The target is a HAD domain-containing protein from Cupriavidus.

Target sequence: MAATLYLGIDGVLHPRAISFTKGERLPKLRDAGHSLFENHLILERALEQCPHTVVIVHSWWVPLLGYRRTVEAIPERLRTRIIGATCRGNRRLPFALTSATTRREWLRQDILRRRPATPVLLDCDFCQVLSMLADSACVVDARMGLATIGAAERLVSLLQDANGSD

Starting minibinder: SEKQFDDQLELAISALKELGKDVDEDDKEEYYELLDSYNELVKEAKQGKYDFDKLEEFIDRFDKLYQKVYLKIVLGDDDDN

This is the structural model for those sequences.
């Protein structure tokens, strides 16, 4: 049974502290000495051990930049695994719209709609750990992301242990 | 489960500390209410009382404040016009 990975970007693939600037193709990291997607090889190695795992992007990148631009920004080896996002949008969202719902609600609704057999969460925000994900979540430090000690091993364990359907 | 409860509380304290660094004057009252709620949950858990409804309410309130603060930071309120 193949796992479905709900993938956070900020605080996972690079440090959480970013800013989006109107007119810029990509957001910028606030932390000097870091690069967007700096942890991508860690995730790529994990997914190579789990070749049937598909990825759902779970990030504010999607409504802010659009789905296509978000996927195009993601390194190619990860991009080929992506099948969707919890929030799909190809337009900028006004602030009023962003206050109407949260990432937690996007995640809840996507799981209800998609009904993945084995959902796995990778995120830096503990609020994304819905009760149904309590035993299938990998929560990482928002600064270290996937470089958090033990995080990659935890992720692979969750993805390979797709029999969490006990 | 009690393990899930304890795991959430352990993650919550780190998240509260980080959120506190970014909260402005408009959001301080809600932040302190969240701190009070967290402290009550921890106190009750140490006494063997695991109030899952209270935990869920705390997480929902935290999530909303976290997103409000996050969007202010990553968008800079000037971009809405």
């Amino acid at each position: 049974m193949a796992a479905t990975l709900y993938l956070g970007i900020d605080g996972v693939l690079h440090p959480r502290a970013i800013s989006f600037t109107k007119g810029e193709r990509l957001p910028k990291l606030r932390d000097a000495g870091h690069s967007l997607f700096e942890n991508h090889l860690i995730l790529e190695r994990a997914l190579e051990q789990c070749p049937h795992t598909v990825v759902i992007v779970h990030s504010w990148w999607v409504p802010l930049l659009g789905y296509r631009r978000t996927v195009e920004a993601i390194p190619e080896r990860l991009r080929t695994r992506i099948i969707g996002a919890t929030c799909r949008g190809n337009r900028r969202l006004p602030f009023a719209l962003t206050s109407a719902t949260t990432r937690r609600e996007w995640l809840r609704q996507d799981i209800l709609r998609r009904r993945p057999a084995t959902p796995v969460l990778l995120d830096c925000d503990f609020c994304q750990v819905l009760s149904m994900l309590a035993d299938s979540a990998c929560v990482v430090d928002a600064r270290m992301g996937l470089a958090t000690i033990g995080a990659a091993e935890r992720l692979v364990s969750l993805l390979q242990d797709a029999n969490g359907s006990d | 489960s009690e393990k899930q409860f304890d795991d959430q509380l352990e993650l919550a304290i780190s998240a509260l500390k980080e959120l506190g660094k970014d909260v402005d004057e408009d959001d301080k009252e809600e932040y302190y209410e969240l701190l009070d709620s967290y402290n009550e949950l921890v106190k009750e858990a140490k006494q063997g009382k695991y109030d899952f409804d209270k935990l869920e309410e705390f997480i929902d309130r935290f999530d909303k404040l976290y997103q409000k603060v996050y969007l202010k930071i990553v968008l800079g309120d000037d971009d809405d016009n």

Nothing here was measured in a binding experiment, and all structures and outcomes came from computational prediction.

The first mutant changed glutamine 8 to methionine, isoleucine 13 to lysine and valine 74 to methionine. It was a better predicted binder than the start and became the working design. In the binder's first helix, Gln8 had only grazed target Phe126 and Val129, whereas the greasier Met8 settled against both. In the third helix, Met74 kept valine's backbone hydrogen bond to target Phe20 and traded contact with Ile18 for Trp60. Position 13 had no lasting contact either way, so the methionines were the likelier contributors.

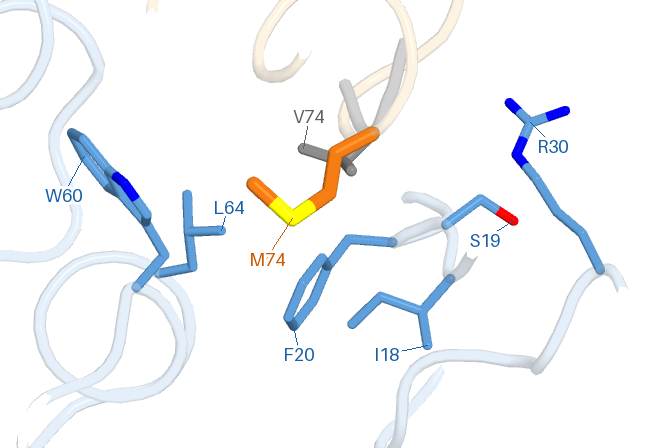
Valine 74 (old side chain, gray) to methionine (new, orange), with target residues including Ile18, Phe20 and Trp60 in blue. Dashes in these pictures mark polar contacts in a single prediction; only those that persist from model to model count as bonds in the text.

With alanine 12 to phenylalanine, glutamate 56 to aspartate and isoleucine 73 to leucine, the modelled interface deteriorated. Glu56, in the third helix, had formed salt bridges with target Arg104 and Arg108, but the shorter aspartate reached only Arg104. Phe12 added target Cys127 to alanine's contact with Phe126, yet binder Gln4 and Met8 lost hydrophobic contacts, perhaps because the ring crowded the first helix. Leu73 kept the backbone hydrogen bond to target Arg30.

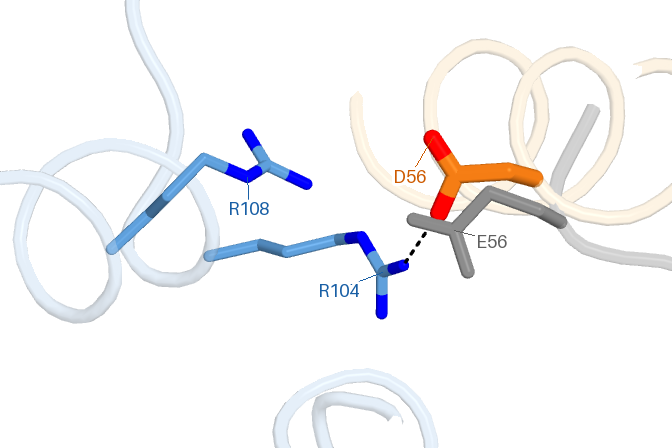
Glutamate 56 to aspartate, with target Arg104 and Arg108.

Changing glutamate 56 to glycine, phenylalanine 62 to tyrosine and tyrosine 66 to glutamine left predicted binding about level, and the working design stayed. Gly56 gave up the salt bridges, suggesting that they were dispensable or were compensated here. Tyr62 lay against target Phe126 and Cys127 as phenylalanine had. Gln66 hydrogen-bonded to target Asp125, where tyrosine had bonded to Arg16.

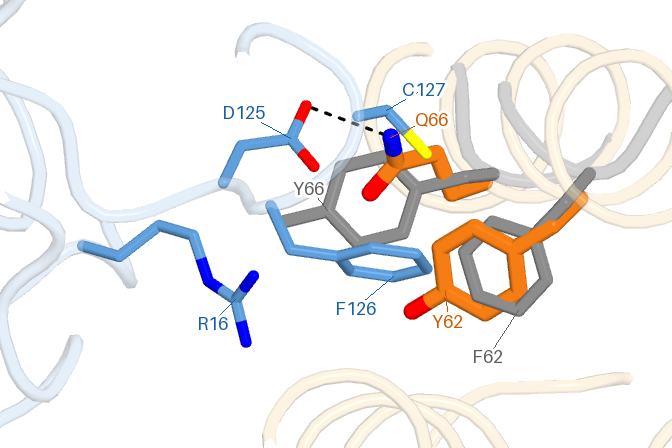
Phenylalanine 62 to tyrosine and tyrosine 66 to glutamine, with target Arg16, Asp125, Phe126 and Cys127.

Leucine 11 to asparagine with tyrosine 70 to aspartate scored about the same as the working design and was not kept. Tyr70 had only brushed target Arg16, while Asp70 formed a salt bridge with it. Asn11 still touched target Phe126, though an amide offers a ring less nonpolar surface, and binder Met8 lost target Val129. The gain and losses may have cancelled.

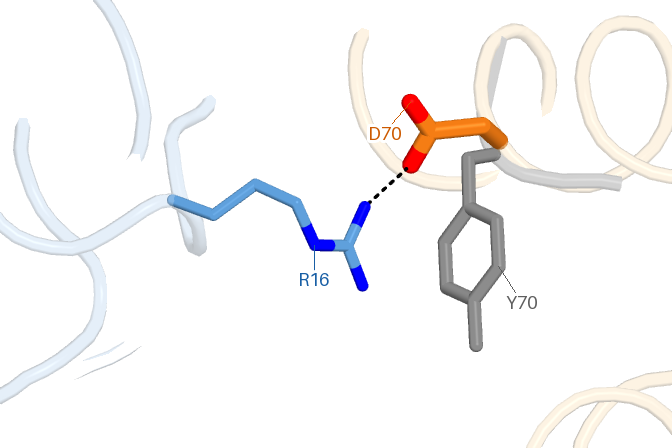
Tyrosine 70 to aspartate, with target Arg16.

A mutant carrying leucine 11 to glutamate, glutamate 56 to threonine and leucine 75 to isoleucine was a poorer predicted binder. Glu11 put a charge against target Phe126, and Thr56 could not replace the salt bridges to the arginines. At the end of the third helix, residue 75 moved from target Leu64 to Phe95, and binder Ile73 lost its bond to target Arg30. Since losing Glu56 had been tolerated before, the new charge or the shifted helix end seemed likelier causes.

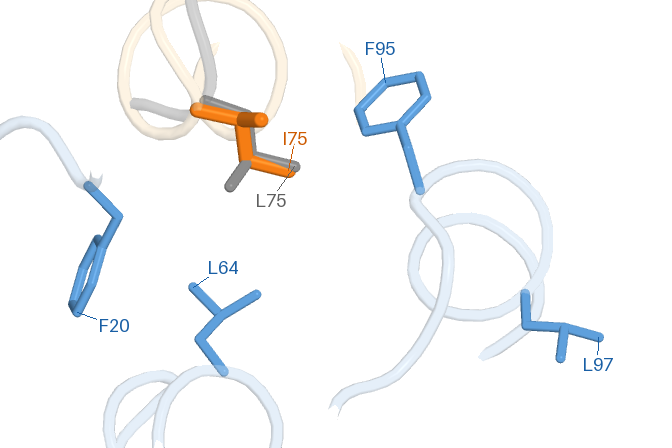
Leucine 75 to isoleucine, with target Phe20, Leu64, Phe95 and Leu97.

Aspartate 63 to arginine, glutamine 67 to aspartate and leucine 75 to isoleucine were together predicted to impair binding severely. Midway along the third helix, Asp63 had hydrogen-bonded to target Thr102 and lain against Arg104 and Cys127. Gln67 had rested on target Trp60 and Thr102 while bonding to the backbone of Thr101 and Arg103. Both replacements turned to target Gln128, with Arg63 retaining only Cys127, while Ile75 touched Leu64 and Phe95. A long cation beside target Arg104 may have dislodged this stretch, though no swap was tested alone.

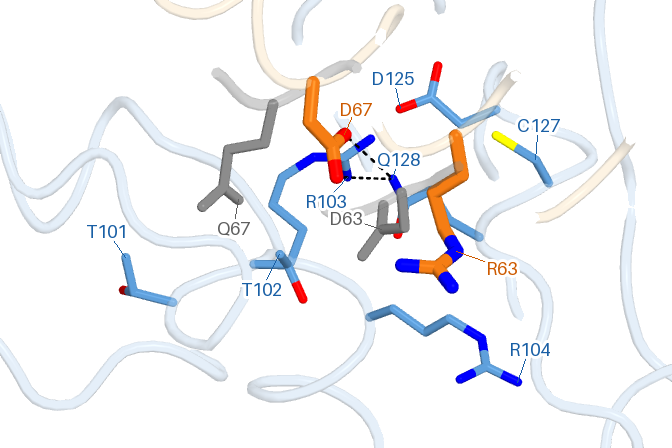
Aspartate 63 to arginine and glutamine 67 to aspartate, with target Thr102, Arg104, Cys127 and Gln128.

The mutant with isoleucine 59 to leucine, phenylalanine 62 to proline and leucine 71 to arginine scored far below the working design. It could not be placed reliably on the target. Ile59 had contacted target Arg104 and Cys127, Phe62 had contacted Phe126 and Cys127, and Leu71 had leaned on Trp60. Proline breaks a helix's backbone hydrogen bonding, and arginine brought charge to a hydrophobic contact, so either could have been responsible.

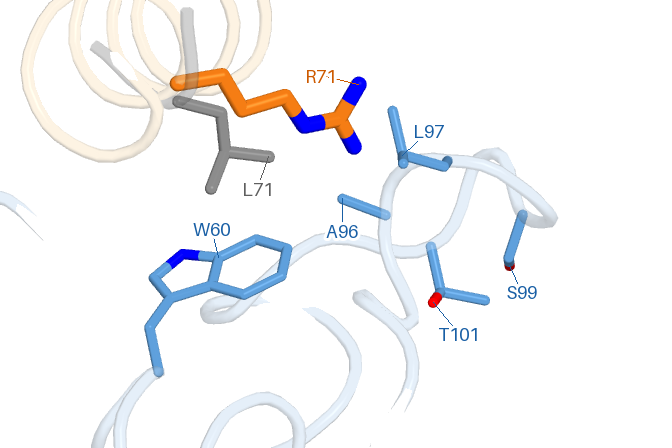
Leucine 71 to arginine, with target Trp60, Leu97 and Thr101.

After leucine 11 to isoleucine, alanine 12 to valine and glutamine 67 to leucine, the modelled interface deteriorated sharply. The binder sat differently: residues 11 and 12 both left target Phe126, with Ile11 meeting Arg16 and Ala142 instead. Leu67, whose side chain cannot hydrogen-bond, lost glutamine's links to the target backbone and lay among Trp60, Pro63, Leu64 and Thr98. Those lost links, or awkward beta-branched side chains in the first helix, could explain the move.

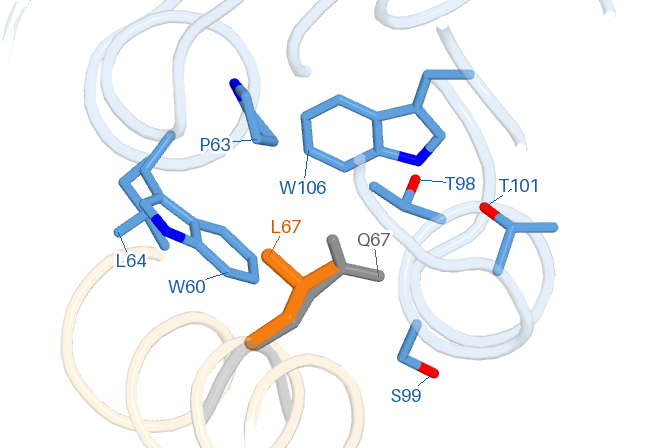
Glutamine 67 to leucine, with the old binder laid onto the new pose and target Trp60, Pro63, Leu64 and Thr98 drawn.

Methionine 8 to aspartate, isoleucine 59 to glutamine and leucine 71 to valine gave a much poorer predicted binder. No dependable placement emerged. Met8 had covered target Phe126 and Val129, Ile59 had met Arg104 and Cys127, and Leu71 had reached Trp60. Making the first two polar and shortening the third probably removed too much hydrophobic contact at once.

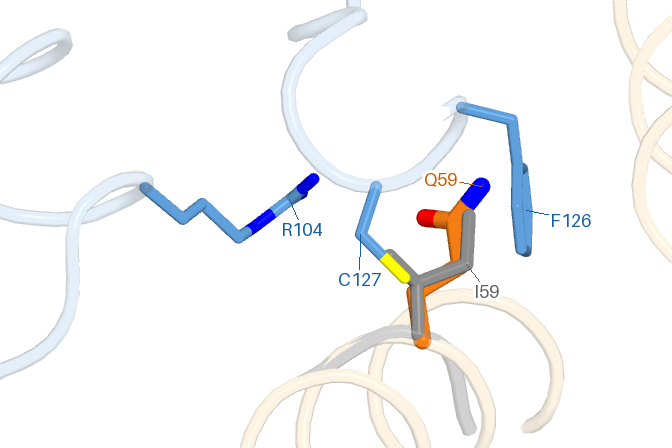
Isoleucine 59 to glutamine, with target Arg104, Phe126 and Cys127.

Leucine 11 to methionine, lysine 64 to methionine and isoleucine 73 to glutamate made no appreciable difference to predicted binding and were set aside. Met11 extended from target Phe126 to Val139, and Met64 rested on Thr102, which lysine had hardly reached. Glu73 preserved the hydrogen bond to target Arg30, as expected for a bond made by the binder's backbone. The added contacts brought no net gain.

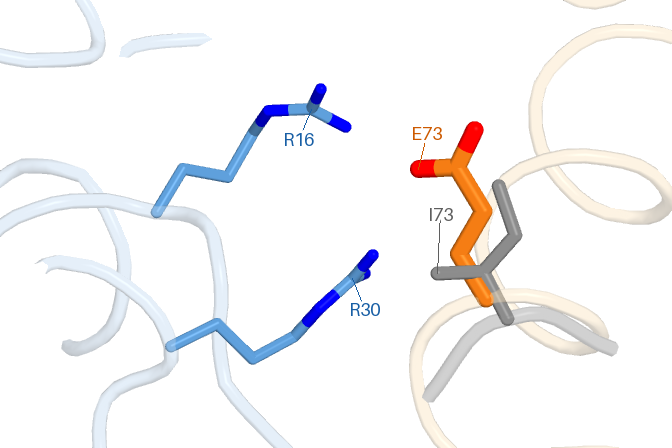
Isoleucine 73 to glutamate, with target Arg16 and Arg30.

The combination of phenylalanine 58 to tyrosine, aspartate 60 to asparagine and tyrosine 70 to phenylalanine scored on a par with the working design, which was retained. Residue 58 lost an already marginal contact with target Phe126. Neutral Asn60 replaced salt bridges to target Arg104 and Arg108 with a hydrogen bond to Arg104, while Phe70 lay closer against Arg16. Again, an acid facing the arginine pair appeared replaceable.

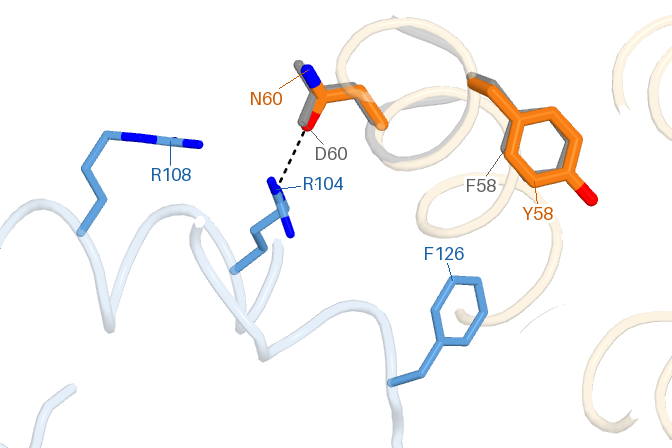
Aspartate 60 to asparagine and phenylalanine 58 to tyrosine, with target Arg104, Arg108 and Phe126.

Swapping aspartate 63 to methionine, lysine 64 to threonine and glutamine 67 to methionine was predicted to impair binding greatly. The binder's position became uncertain, leaving no new contacts to interpret. Lys64 had only skimmed target Thr102, but Asp63 had hydrogen-bonded to it, and Gln67 to the neighbouring backbone. Methionine side chains could not reproduce those bonds, and Met63 may also have been too bulky.

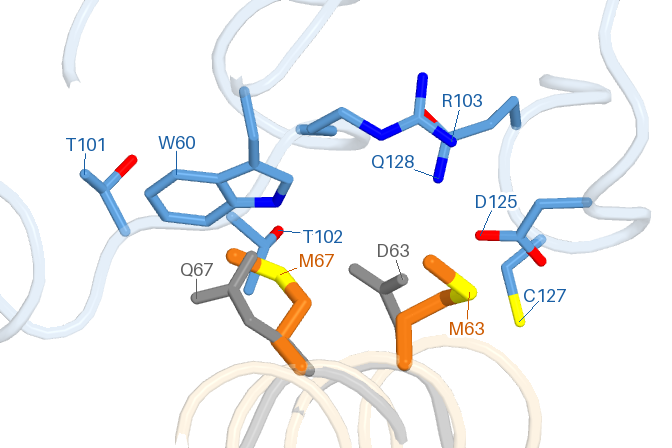
Aspartate 63 and glutamine 67 to methionine, laid onto the earlier design's pose, with target Trp60, Thr101, Thr102 and Arg103.

Leucine 11 to tyrosine, alanine 12 to isoleucine and methionine 74 to phenylalanine produced a far poorer predicted binder. Tyr11 and Ile12 still touched target Phe126, but binder Gln4 came away from target Ala134. Phe74 met target Ile18 and Phe20 while losing methionine's Trp60 contact and the backbone bond to Phe20. The bulkier side chains may have fitted badly; position 12 had now been enlarged in three mutants, all scoring lower.

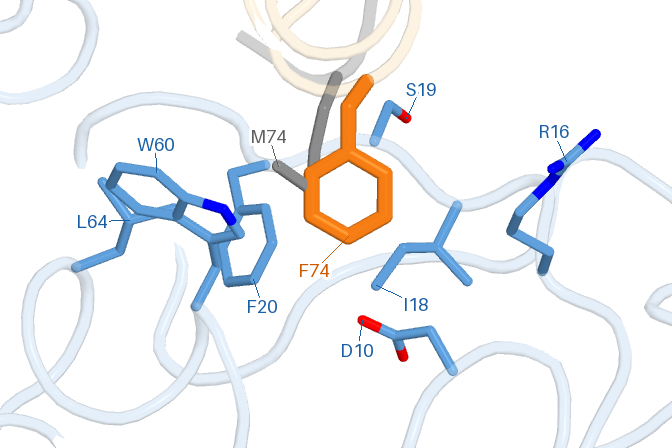
Methionine 74 to phenylalanine, with target Ile18, Phe20 and Trp60.

With glutamine 4 to lysine, aspartate 24 to threonine and aspartate 63 to alanine, the modelled interface improved, and this became the working design. Lys4 turned glutamine's hydrogen bond with target Asp135 into a salt bridge. Ala63 gave up the bond to target Thr102 but kept Arg104 and Cys127, and removed a negative charge close to Asp125. Binder Tyr66 now bonded to that aspartate, and Ile59 reached target Phe126. Loop residue 24 stayed clear of the target, so the charge changes at 4 and 63 were the more plausible causes.

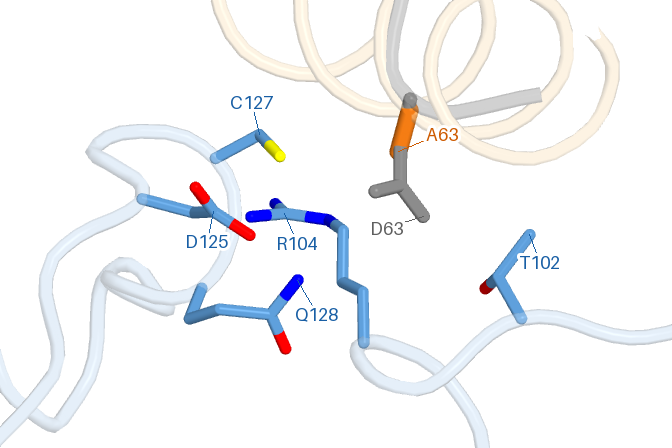
Aspartate 63 to alanine, with target Thr102, Arg104, Asp125 and Cys127.

Leucine 11 to methionine with glutamine 67 to aspartate scored above that design and replaced it. Met11 again added target Val139 to Phe126. Asp67 kept glutamine's contacts with target Trp60 and Thr102 and the backbone bond to Arg103, losing the one to Thr101. Neither swap was isolated. Asp67 had earlier fared badly alongside Arg63 and Ile75, which suggested that its value depended on the surrounding residues.

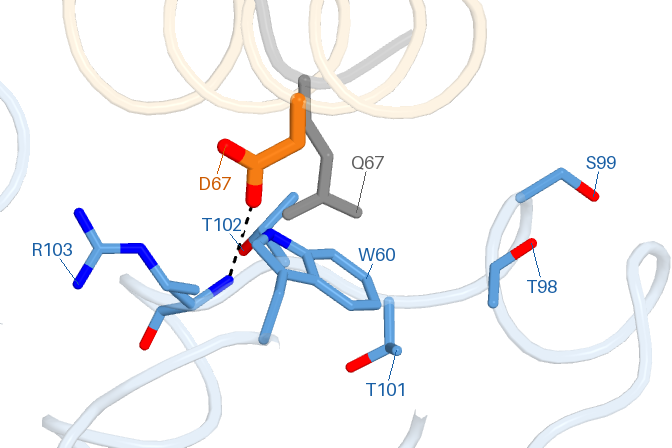
Glutamine 67 to aspartate, with target Trp60, Thr101, Thr102 and Arg103.

Isoleucine 59 to glutamine, phenylalanine 62 to tryptophan and leucine 75 to alanine scored far below the new working design. Gln59 lost target Phe126, and Ala75 was too short to keep Leu64. Trp62 retained phenylalanine's contacts and hydrogen-bonded to target Asp125, but binder Tyr66 lost its own bond there, Ala63 left target Cys127, and Asp67 came close to the like-charged Asp125. Lost hydrophobic contact and crowding by the larger ring may both have contributed.

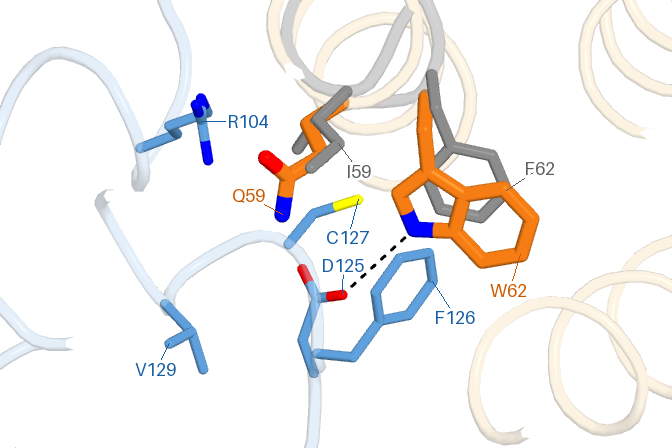
Isoleucine 59 to glutamine and phenylalanine 62 to tryptophan, with target Arg104, Asp125, Phe126 and Cys127.

Aspartate 67 to glycine with methionine 74 to glutamine was predicted to impair binding. Gly67 lost aspartate's hold on target Trp60, Thr102 and Arg103. Gln74 kept target Ile18 and the backbone bond to Phe20, but not methionine's packing against Phe20 and Trp60. Both swaps withdrew from Trp60, which plausibly explained the drop.

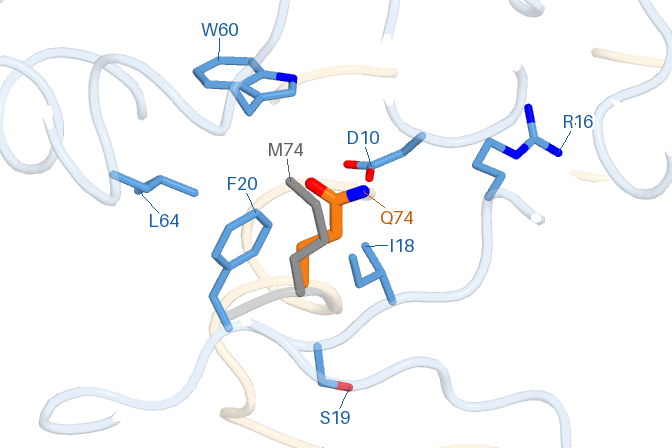
Methionine 74 to glutamine, with target Ile18, Phe20 and Trp60.

The best design overall carried Lys4, Met8, Met11, Lys13, Thr24, Ala63, Asp67 and Met74. It was a far better predicted binder than the start, with a confidently modelled interface.

Final sequence: SEKKFDDMLEMAKSALKELGKDVTEDDKEEYYELLDSYNELVKEAKQGKYDFDKLEEFIDRFAKLYDKVYLKIMLGDDDDN

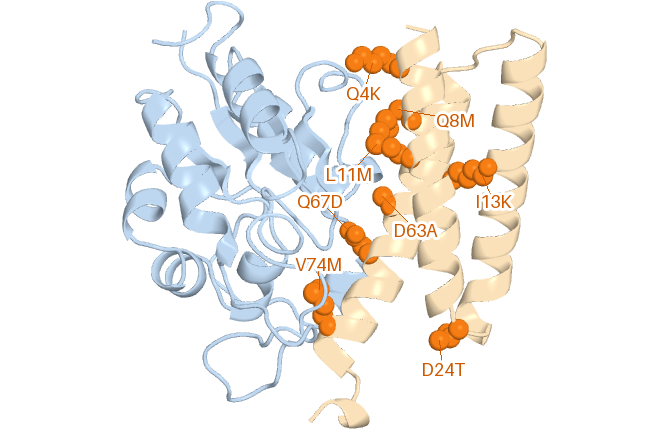
The final complex, with the target pale blue, the binder pale orange and side chains that differ from the start as orange spheres.

The predictions favored a binder that covered two hydrophobic patches. Around target Phe126, Cys127, Val129 and Val139, they favored methionines at binder positions 8 and 11, small alanines at 12 and 15, isoleucine at 59, and phenylalanine or tyrosine at 62. Around target Ile18, Phe20, Trp60 and Leu64, they favored leucines at 71 and 75 and a flexible methionine at 74. Between the patches, the preferred pairing was a small, neutral residue at 63 with a side chain at 67 able to hydrogen-bond to the backbone of target Arg103. Lysine at 4 complemented target Asp135. The acids at binder 56 and 60 suited target Arg104 and Arg108, though each could be lost in some combination, and positions 66, 70 and 73 tolerated change.

The swaps to avoid, all inferred from mutants with several changes, were larger residues at 12, long ones at 63, nonpolar ones or glycine at 67, proline at 62, and polar or shortened replacements for the hydrophobic residues at 8, 59, 71, 74 and 75.